# Designing a minibinder for a ribonuclease regulator domain

The target is the regulator of ribonuclease activity B domain-containing protein from Xanthomonadaceae.

Target sequence: MNSLEDIRALFADLREQTDWNVDGPLTWGYYFTDTSRERLKPLADHLAANGYRFVELYATEDNKRYFLHMERIERLRPETLFNRNQQMEALAAEFGVETFDGIDVEGPPG

Starting binder sequence: RVFFGNSELEKEKVRKLMDRISEEEKKLLEKILNADSFMVYPDKKGNLVVSAYIDGVKEKVTIPLNQ

Structure prediction before any mutation:
């Protein structure tokens, strides 16, 4: 399900369901999870040093897991997002972070 | 905001809304949430749509939100 075809379907759904210029800059969010807040912090610092904005690092209601939310305003195509997701999975593994959880997207800035 | 992925946090958020849909829709929702990835977004009416491709077919459930 994490195929390029699934990502192409995401873009098609965005065009159908929103009035956004999906081919233009959007606010893309990236989520990571781990049981260790300390493992997430170095990943957050790395991403922040590489042009991503820190949004939040927060715990689940039972305090057993933490979620890191990073974002960046950029123009992505299905192929570049597919590649970006693979890069995020590899980066999580590099920092020993348990999971790259997924993405979200908000409409264009301003 | 449109979510795409396989997040336990997103599943928890969606599961808290299950009492707003029928038993048949609950079964479909669990199938969607167990897919490799799923999508969550508001429709134009402000309801929450949860969807995934399952065996090449797009399945979705719309969860009404009180506004």
């Amino acid at each position: 399900m994490n195929s390029l075809e699934d990502i192409r379907a995401l873009f098609a759904d965005l065009r159908e369901q929103t009035d956004w210029n999906v081919d233009g800059p959007l606010t893309w969010g990236y989520y990571f999870t781990d049981t260790s807040r300390e493992r997430l912090k170095p990943l957050a610092d790395h991403l922040a040093a590489n042009g991503y904005r820190f949004v939040e690092l927060y715990a689940t209601e039972d305090n057993k897991r933490y979620f890191l939310h990073m974002e960046r305003i950029e123009r992505l195509r299905p192929e570049t997002l597919f590649n970006r997701n693979q890069q995020m999975e590899a980066l999580a593994a590099e920092f020993g972070v348990e999971t790259f959880d997924g993405i979200d997207v908000e409409g264009p800035p301003g | 905001r449109v979510f795409f992925g396989n997040s336990e946090l997103e599943k928890e958020k969606v599961r808290k809304l299950m009492d707003r849909i029928s038993e048949e829709e609950k079964k479909l929702l669990e199938k969607i949430l167990n897919a490799d990835s799923f999508m969550v977004y508001p429709d134009k009416k402000g309801n929450l749509v949860v969807s995934a491709y399952i065996d090449g077919v797009k399945e979705k459930v719309t969860i009404p939100l009180n506004q």

All structures and binding effects here are computed, and only experiments could confirm them.

## The binder's first and third strands

Q: What does tryptophan in place of Val2, on the binder's first strand, do?

A: Predicted binding is far stronger. Valine touches target Leu14, Trp20 and Val105. Tryptophan keeps the backbone hydrogen bond to Val105 and spreads across target Asp13, Leu14, Gln17, Thr18 and Trp20. Its broad ring probably covers a surface that valine is too small to fill, outweighing the loss of binder Arg1's salt bridge to target Glu106. This variant becomes the baseline.

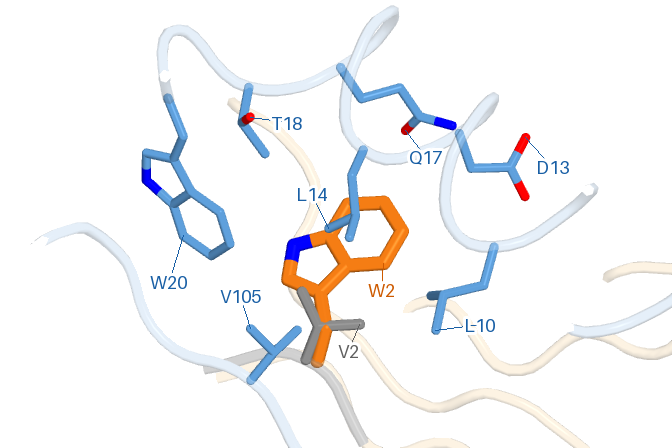
Tryptophan (orange) in place of Val2 (gray), with target residues in blue, including Leu14, Gln17, Trp20 and Val105. In every panel, a dashed line is a polar contact in that particular model; a bond that most other predictions lack is treated as absent in the text.

Q: How does arginine in place of Tyr53, on the third strand, fare?

A: Predicted affinity is essentially unchanged. Tyrosine rests against target Ala9, while arginine only grazes target Asp6 and forms no salt bridge. One modest contact seems to replace another, and the baseline keeps tyrosine.

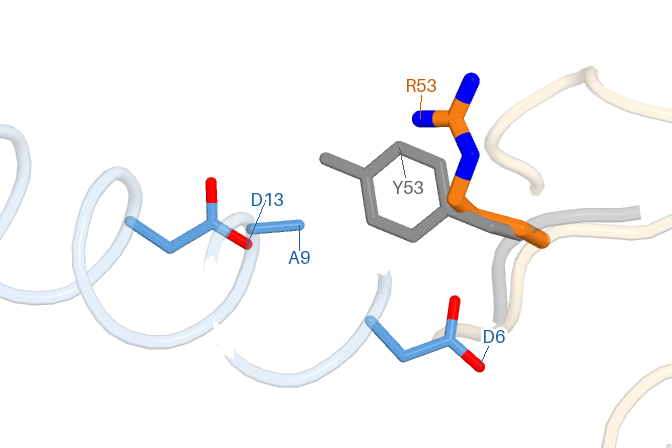
Arginine in place of Tyr53, with target Asp6, Ala9 and Asp13.

## The first helix and the loop before it

Q: What happens with asparagine in place of Glu12, in the first helix?

A: Predicted affinity falls. Neither residue makes lasting contact with the target, so any effect is probably indirect. Elsewhere, hydrogen bonds from binder Arg1 to target Tyr31 and binder Asn6 to target Asp101 disappear while other contacts form, leaving the cause unclear. Glu12 stays.

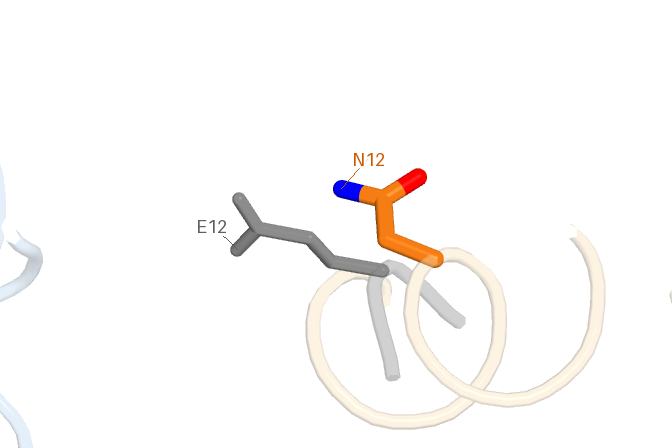
Asparagine in place of Glu12, with no target residue near enough to show.

Q: What about lysine in place of helix residue Glu8, together with arginine in place of Tyr53?

A: The pair gives weaker predicted binding. Glu8 has no stable partner on the target. Lysine gains a salt bridge to target Glu98 and a backbone hydrogen bond to target Asp101, but brings its positive charge near target Arg65. Arg53 just brushes target Ala9. Since Arg53 alone makes little difference, repulsion at Lys8 is a plausible cause. Neither substitution is kept.

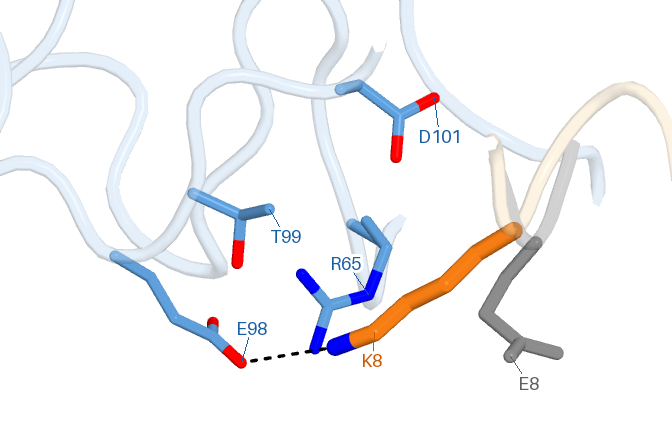
Lysine in place of Glu8, with target Arg65, Glu98 and Asp101.

Q: How does histidine in place of loop residue Ser7 combine with lysine in place of Glu8?

A: Predicted binding is weaker. Serine lies against target Asp101, whereas histidine reaches target Tyr31, Gly102 and Ile103 and hydrogen-bonds to the target backbone. Lys8 again sits beside target Arg65. Like charges may cancel the benefit of the added contacts, though the two effects cannot be separated. The baseline stands.

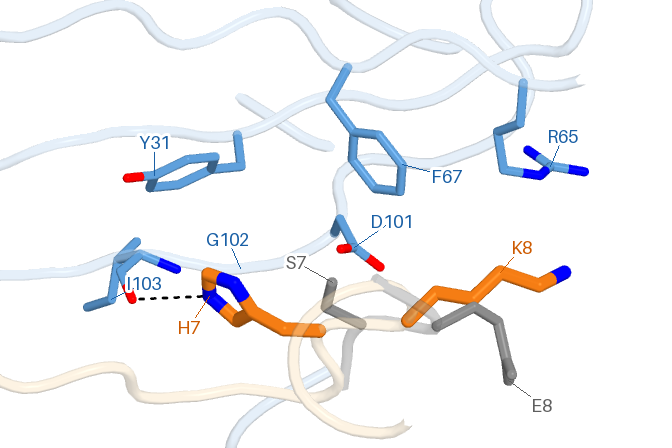
Histidine in place of Ser7 and lysine in place of Glu8, with target Tyr31, Arg65, Asp101 and Ile103.

Q: What follows from methionine in place of Leu9, in the same helix?

A: Predicted affinity drops, and leucine stays. Both side chains lean on the aromatic rings of target Tyr58 and Phe67, so the local contacts do not explain the difference. A branched side chain may sit there more firmly than flexible methionine. Binder Arg1 also loses its hydrogen bond to target Tyr31.

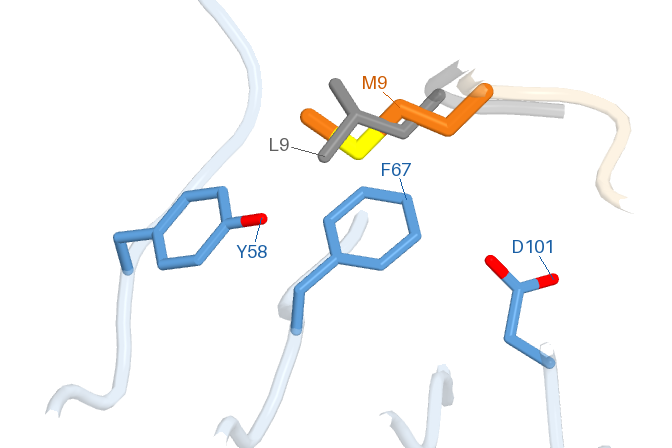
Methionine in place of Leu9, with target Tyr58, Phe67 and Asp101.

Q: What is the effect of threonine in place of Ser7 with glutamine in place of Met39, on the second strand?

A: Together they weaken predicted binding. Threonine adds contact with target Phe67 while staying against target Asp101. Glutamine, like methionine, only skims target Leu10 and Asp13. A polar amide may suit the neighborhood of Leu10 less well, but the contacts show no clear cause. Both substitutions are set aside.

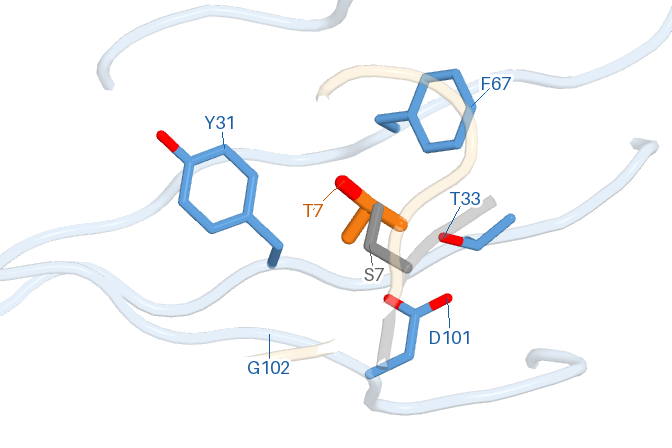
Threonine in place of Ser7, with target Tyr31, Phe67 and Asp101.

## The N-terminal strand and nearby positions

Q: How does the binder respond to isoleucine in place of Trp2 and phenylalanine in place of Tyr41, on the second strand?

A: Predicted affinity falls sharply. Isoleucine retains the backbone hydrogen bond to target Val105 but loses all of tryptophan's packing, from target Asp13 to Trp20. Phe41 sits more fully against target Gln17 than tyrosine does. Given the earlier comparison with valine, losing the large ring is probably the main cost. The baseline is retained.

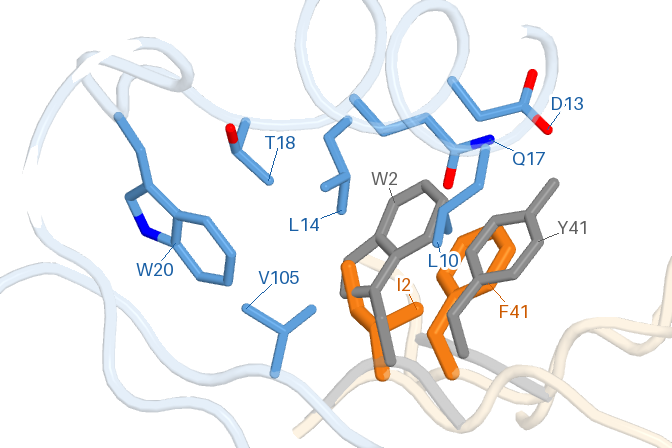
Isoleucine in place of Trp2 and phenylalanine in place of Tyr41, with target Leu14, Gln17, Trp20 and Val105.

Q: What does tyrosine in place of Phe3, on the first strand, do?

A: It lowers predicted affinity. Phenylalanine lightly touches target Asp101, Ile103 and Asp104, while tyrosine hydrogen-bonds to the backbone of Asp101. A new hydrogen bond need not pay for the water it displaces, but the contacts offer no firm explanation. Phe3 stays.

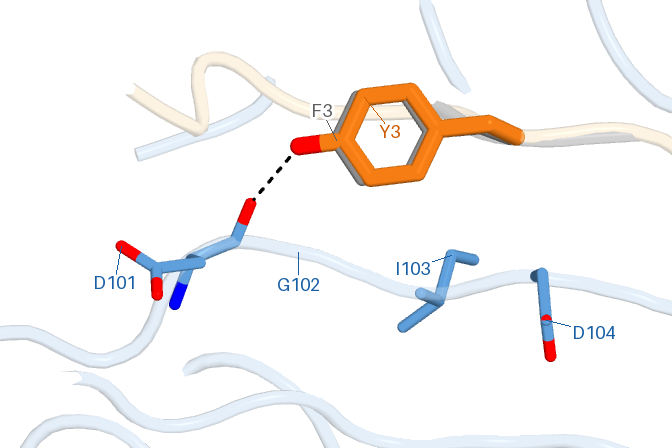
Tyrosine in place of Phe3, with target Asp101, Ile103 and Asp104.

Q: What comes of glutamine in place of Phe4, on that strand, with isoleucine in place of Leu9?

A: Predicted binding holds about level. Phe4 sits among target Asn2, Asp6, Ile7, Leu10 and Ile103. Glutamine loses Ile7 but adds hydrogen bonds to Asn2 and the backbone of Asp6, while binder Ile9 still meets target Tyr58 and Phe67. Polar bonds may offset the lost packing, suggesting that position 4 does not require a ring. The baseline is unchanged.

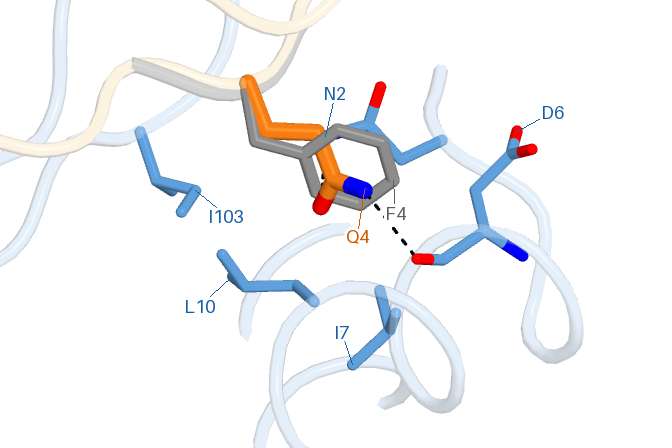
Glutamine in place of Phe4, with target Asn2, Asp6, Ile7, Leu10 and Ile103.

Q: What happens with valine in place of Arg1, at the binder's N-terminus?

A: Predicted binding weakens, so arginine stays. It forms a salt bridge with target Asp104 and a hydrogen bond with target Tyr31. Valine touches target Asp104 and Glu106 but can make neither bond, which probably makes it a poor match for this acidic patch.

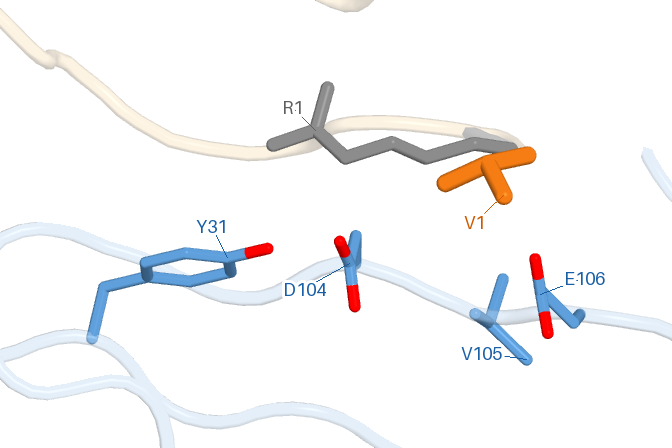
Valine in place of Arg1, with target Tyr31, Asp104 and Glu106.

Q: And lysine in place of Phe3?

A: Predicted affinity declines. Where phenylalanine makes only light contact, lysine bonds to target Tyr31 and Asp104, both partners of binder Arg1. Arg1 loses Tyr31 and gains target Glu106, while the hydrogen bonds from binder Asn6 to target Asp101 and binder Ser37 to target Asn2 vanish. The new bonds may come at the expense of existing ones, and lysine is not kept.

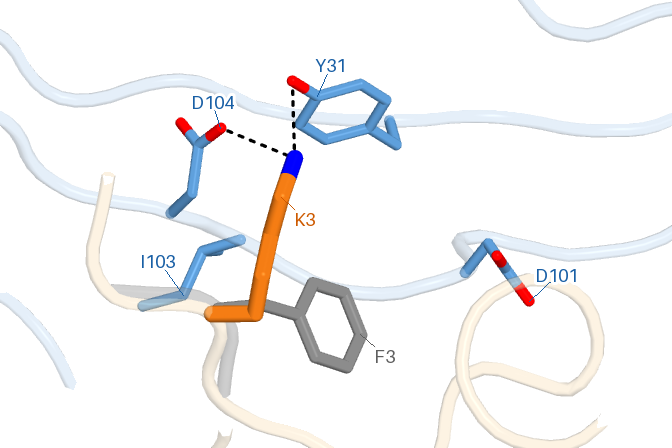
Lysine in place of Phe3, with target Tyr31, Asp101 and Asp104.

Q: How does lysine in place of Arg1 fare alongside phenylalanine in place of Tyr41?

A: The result is weaker predicted binding. Lysine preserves the salt bridge to target Asp104 but not the hydrogen bond to target Tyr31, and Phe41 again settles against target Gln17. Arginine's branched tip may be better at serving both partners, although Phe41 could share the blame. Neither substitution carries forward.

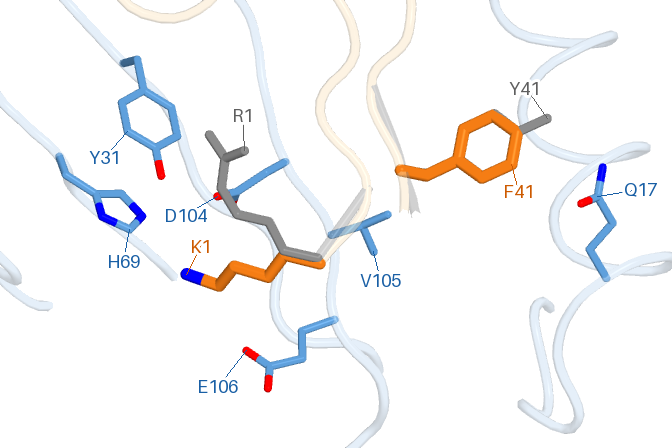
Lysine in place of Arg1 and phenylalanine in place of Tyr41, with target Gln17, Tyr31 and Asp104.

Q: What about tryptophan in place of Phe3?

A: Predicted affinity goes down. The larger ring turns a light touch into packing against target Gly102, Ile103 and Asp104, yet binder Arg1, Asn6 and Ser37 lose the same hydrogen bonds as with lysine. Extra contact at position 3 has not paid off with any replacement, perhaps because it alters how the strand sits. Phe3 remains.

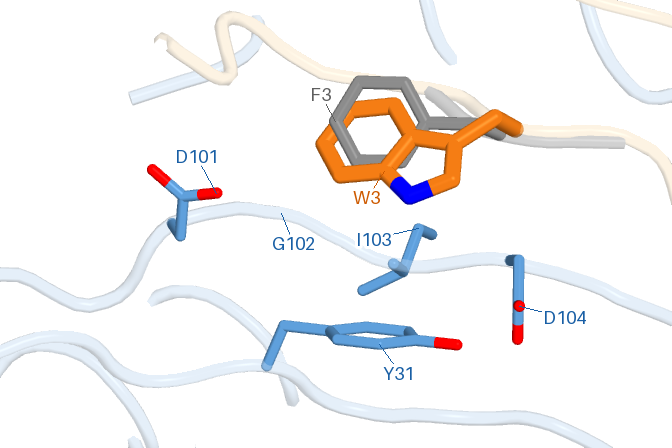
Tryptophan in place of Phe3, with target Gly102, Ile103 and Asp104.

Q: What does methionine in place of Phe4 do?

A: Predicted affinity rises. Methionine keeps phenylalanine's contacts with target Asn2, Asp6, Ile7, Leu10 and Ile103, including the backbone pairing with Ile103, and adds a backbone hydrogen bond to Asn2. A slimmer nonpolar side chain may fit this partly hydrophobic pocket more easily than a rigid ring. This variant becomes the baseline.

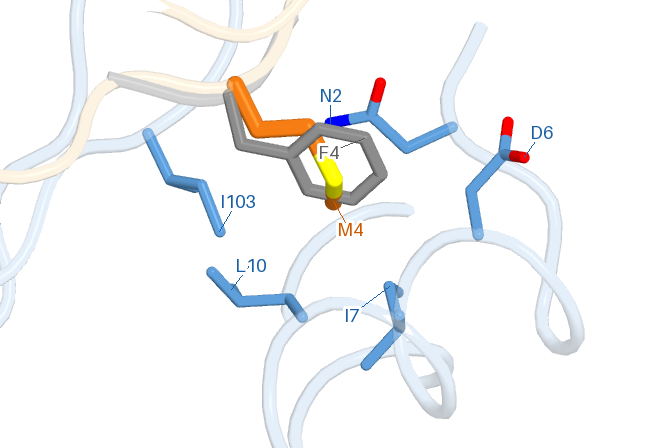
Methionine in place of Phe4, with target Asn2, Ile7, Leu10 and Ile103.

## Positions in the helix and sheet

Q: With Met4 present, how does asparagine in place of Glu12 fare?

A: Predicted binding is about the same. Position 12 still has no lasting target contact, and binder Arg1 merely gains a touch on target Glu106. Asparagine helps in neither background, and the contacts do not show why it costs only in the earlier one. Glu12 stays.

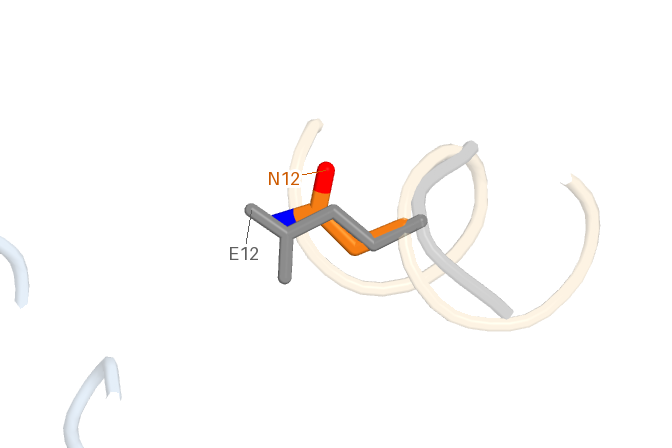
Asparagine in place of Glu12, with no target residue close enough to appear.

Q: What results from leucine in place of Met4 together with arginine in place of Tyr53?

A: Predicted binding is stronger. Leucine retains all of methionine's contacts. Arginine gives up tyrosine's contact with target Ala9 and now forms salt bridges with target Glu5 and Asp6, while binder Trp2 and Met39 close in on target Leu10. Arg53 alone brought no gain earlier, so leucine may help seat the binder where those bridges can form, but neither substitution can take sole credit. Both are kept.

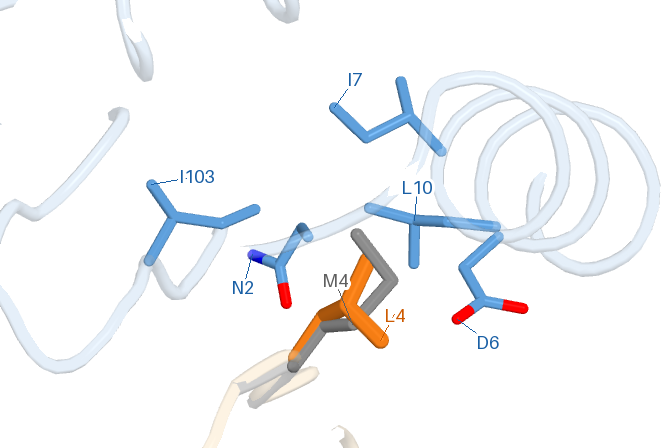
Leucine in place of Met4, with target Asn2, Asp6, Ile7, Leu10 and Ile103.

## What this target wants from a binder

The best design overall carries Trp2, Leu4 and Arg53, and its predicted binding is far stronger than the starting binder's.

Final binder sequence: RWFLGNSELEKEKVRKLMDRISEEEKKLLEKILNADSFMVYPDKKGNLVVSARIDGVKEKVTIPLNQ

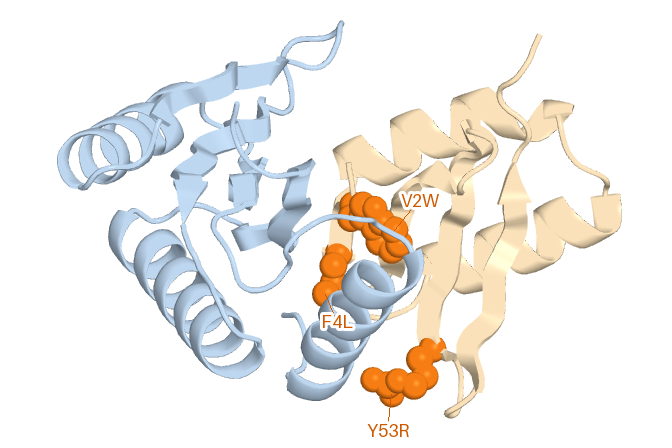
The final complex, with the target in pale blue, the binder in pale orange and the substituted side chains as orange spheres.

The predictions favor a first strand whose backbone pairs with target Ile103 and Val105, with binder Asn6 extending the pairing to target Asp101. Position 2 gains most from a large aromatic side chain, with tryptophan covering target Leu14, Gln17 and Trp20. Position 4 suits leucine or methionine against target Ile7, Leu10 and Ile103, and position 9 suits a branched hydrophobe against target Tyr58 and Phe67.

Around this core, they favor positive charges facing acidic residues: binder Arg1 at target Asp104, binder Lys58 at target Asp13 and, alongside Leu4, binder Arg53 at target Glu5 and Asp6.

They disfavor shrinking Trp2, replacing Arg1, and putting lysine at position 8 near target Arg65. Position 3 does best left as phenylalanine, since tyrosine, lysine and tryptophan all add contacts yet lower predicted affinity.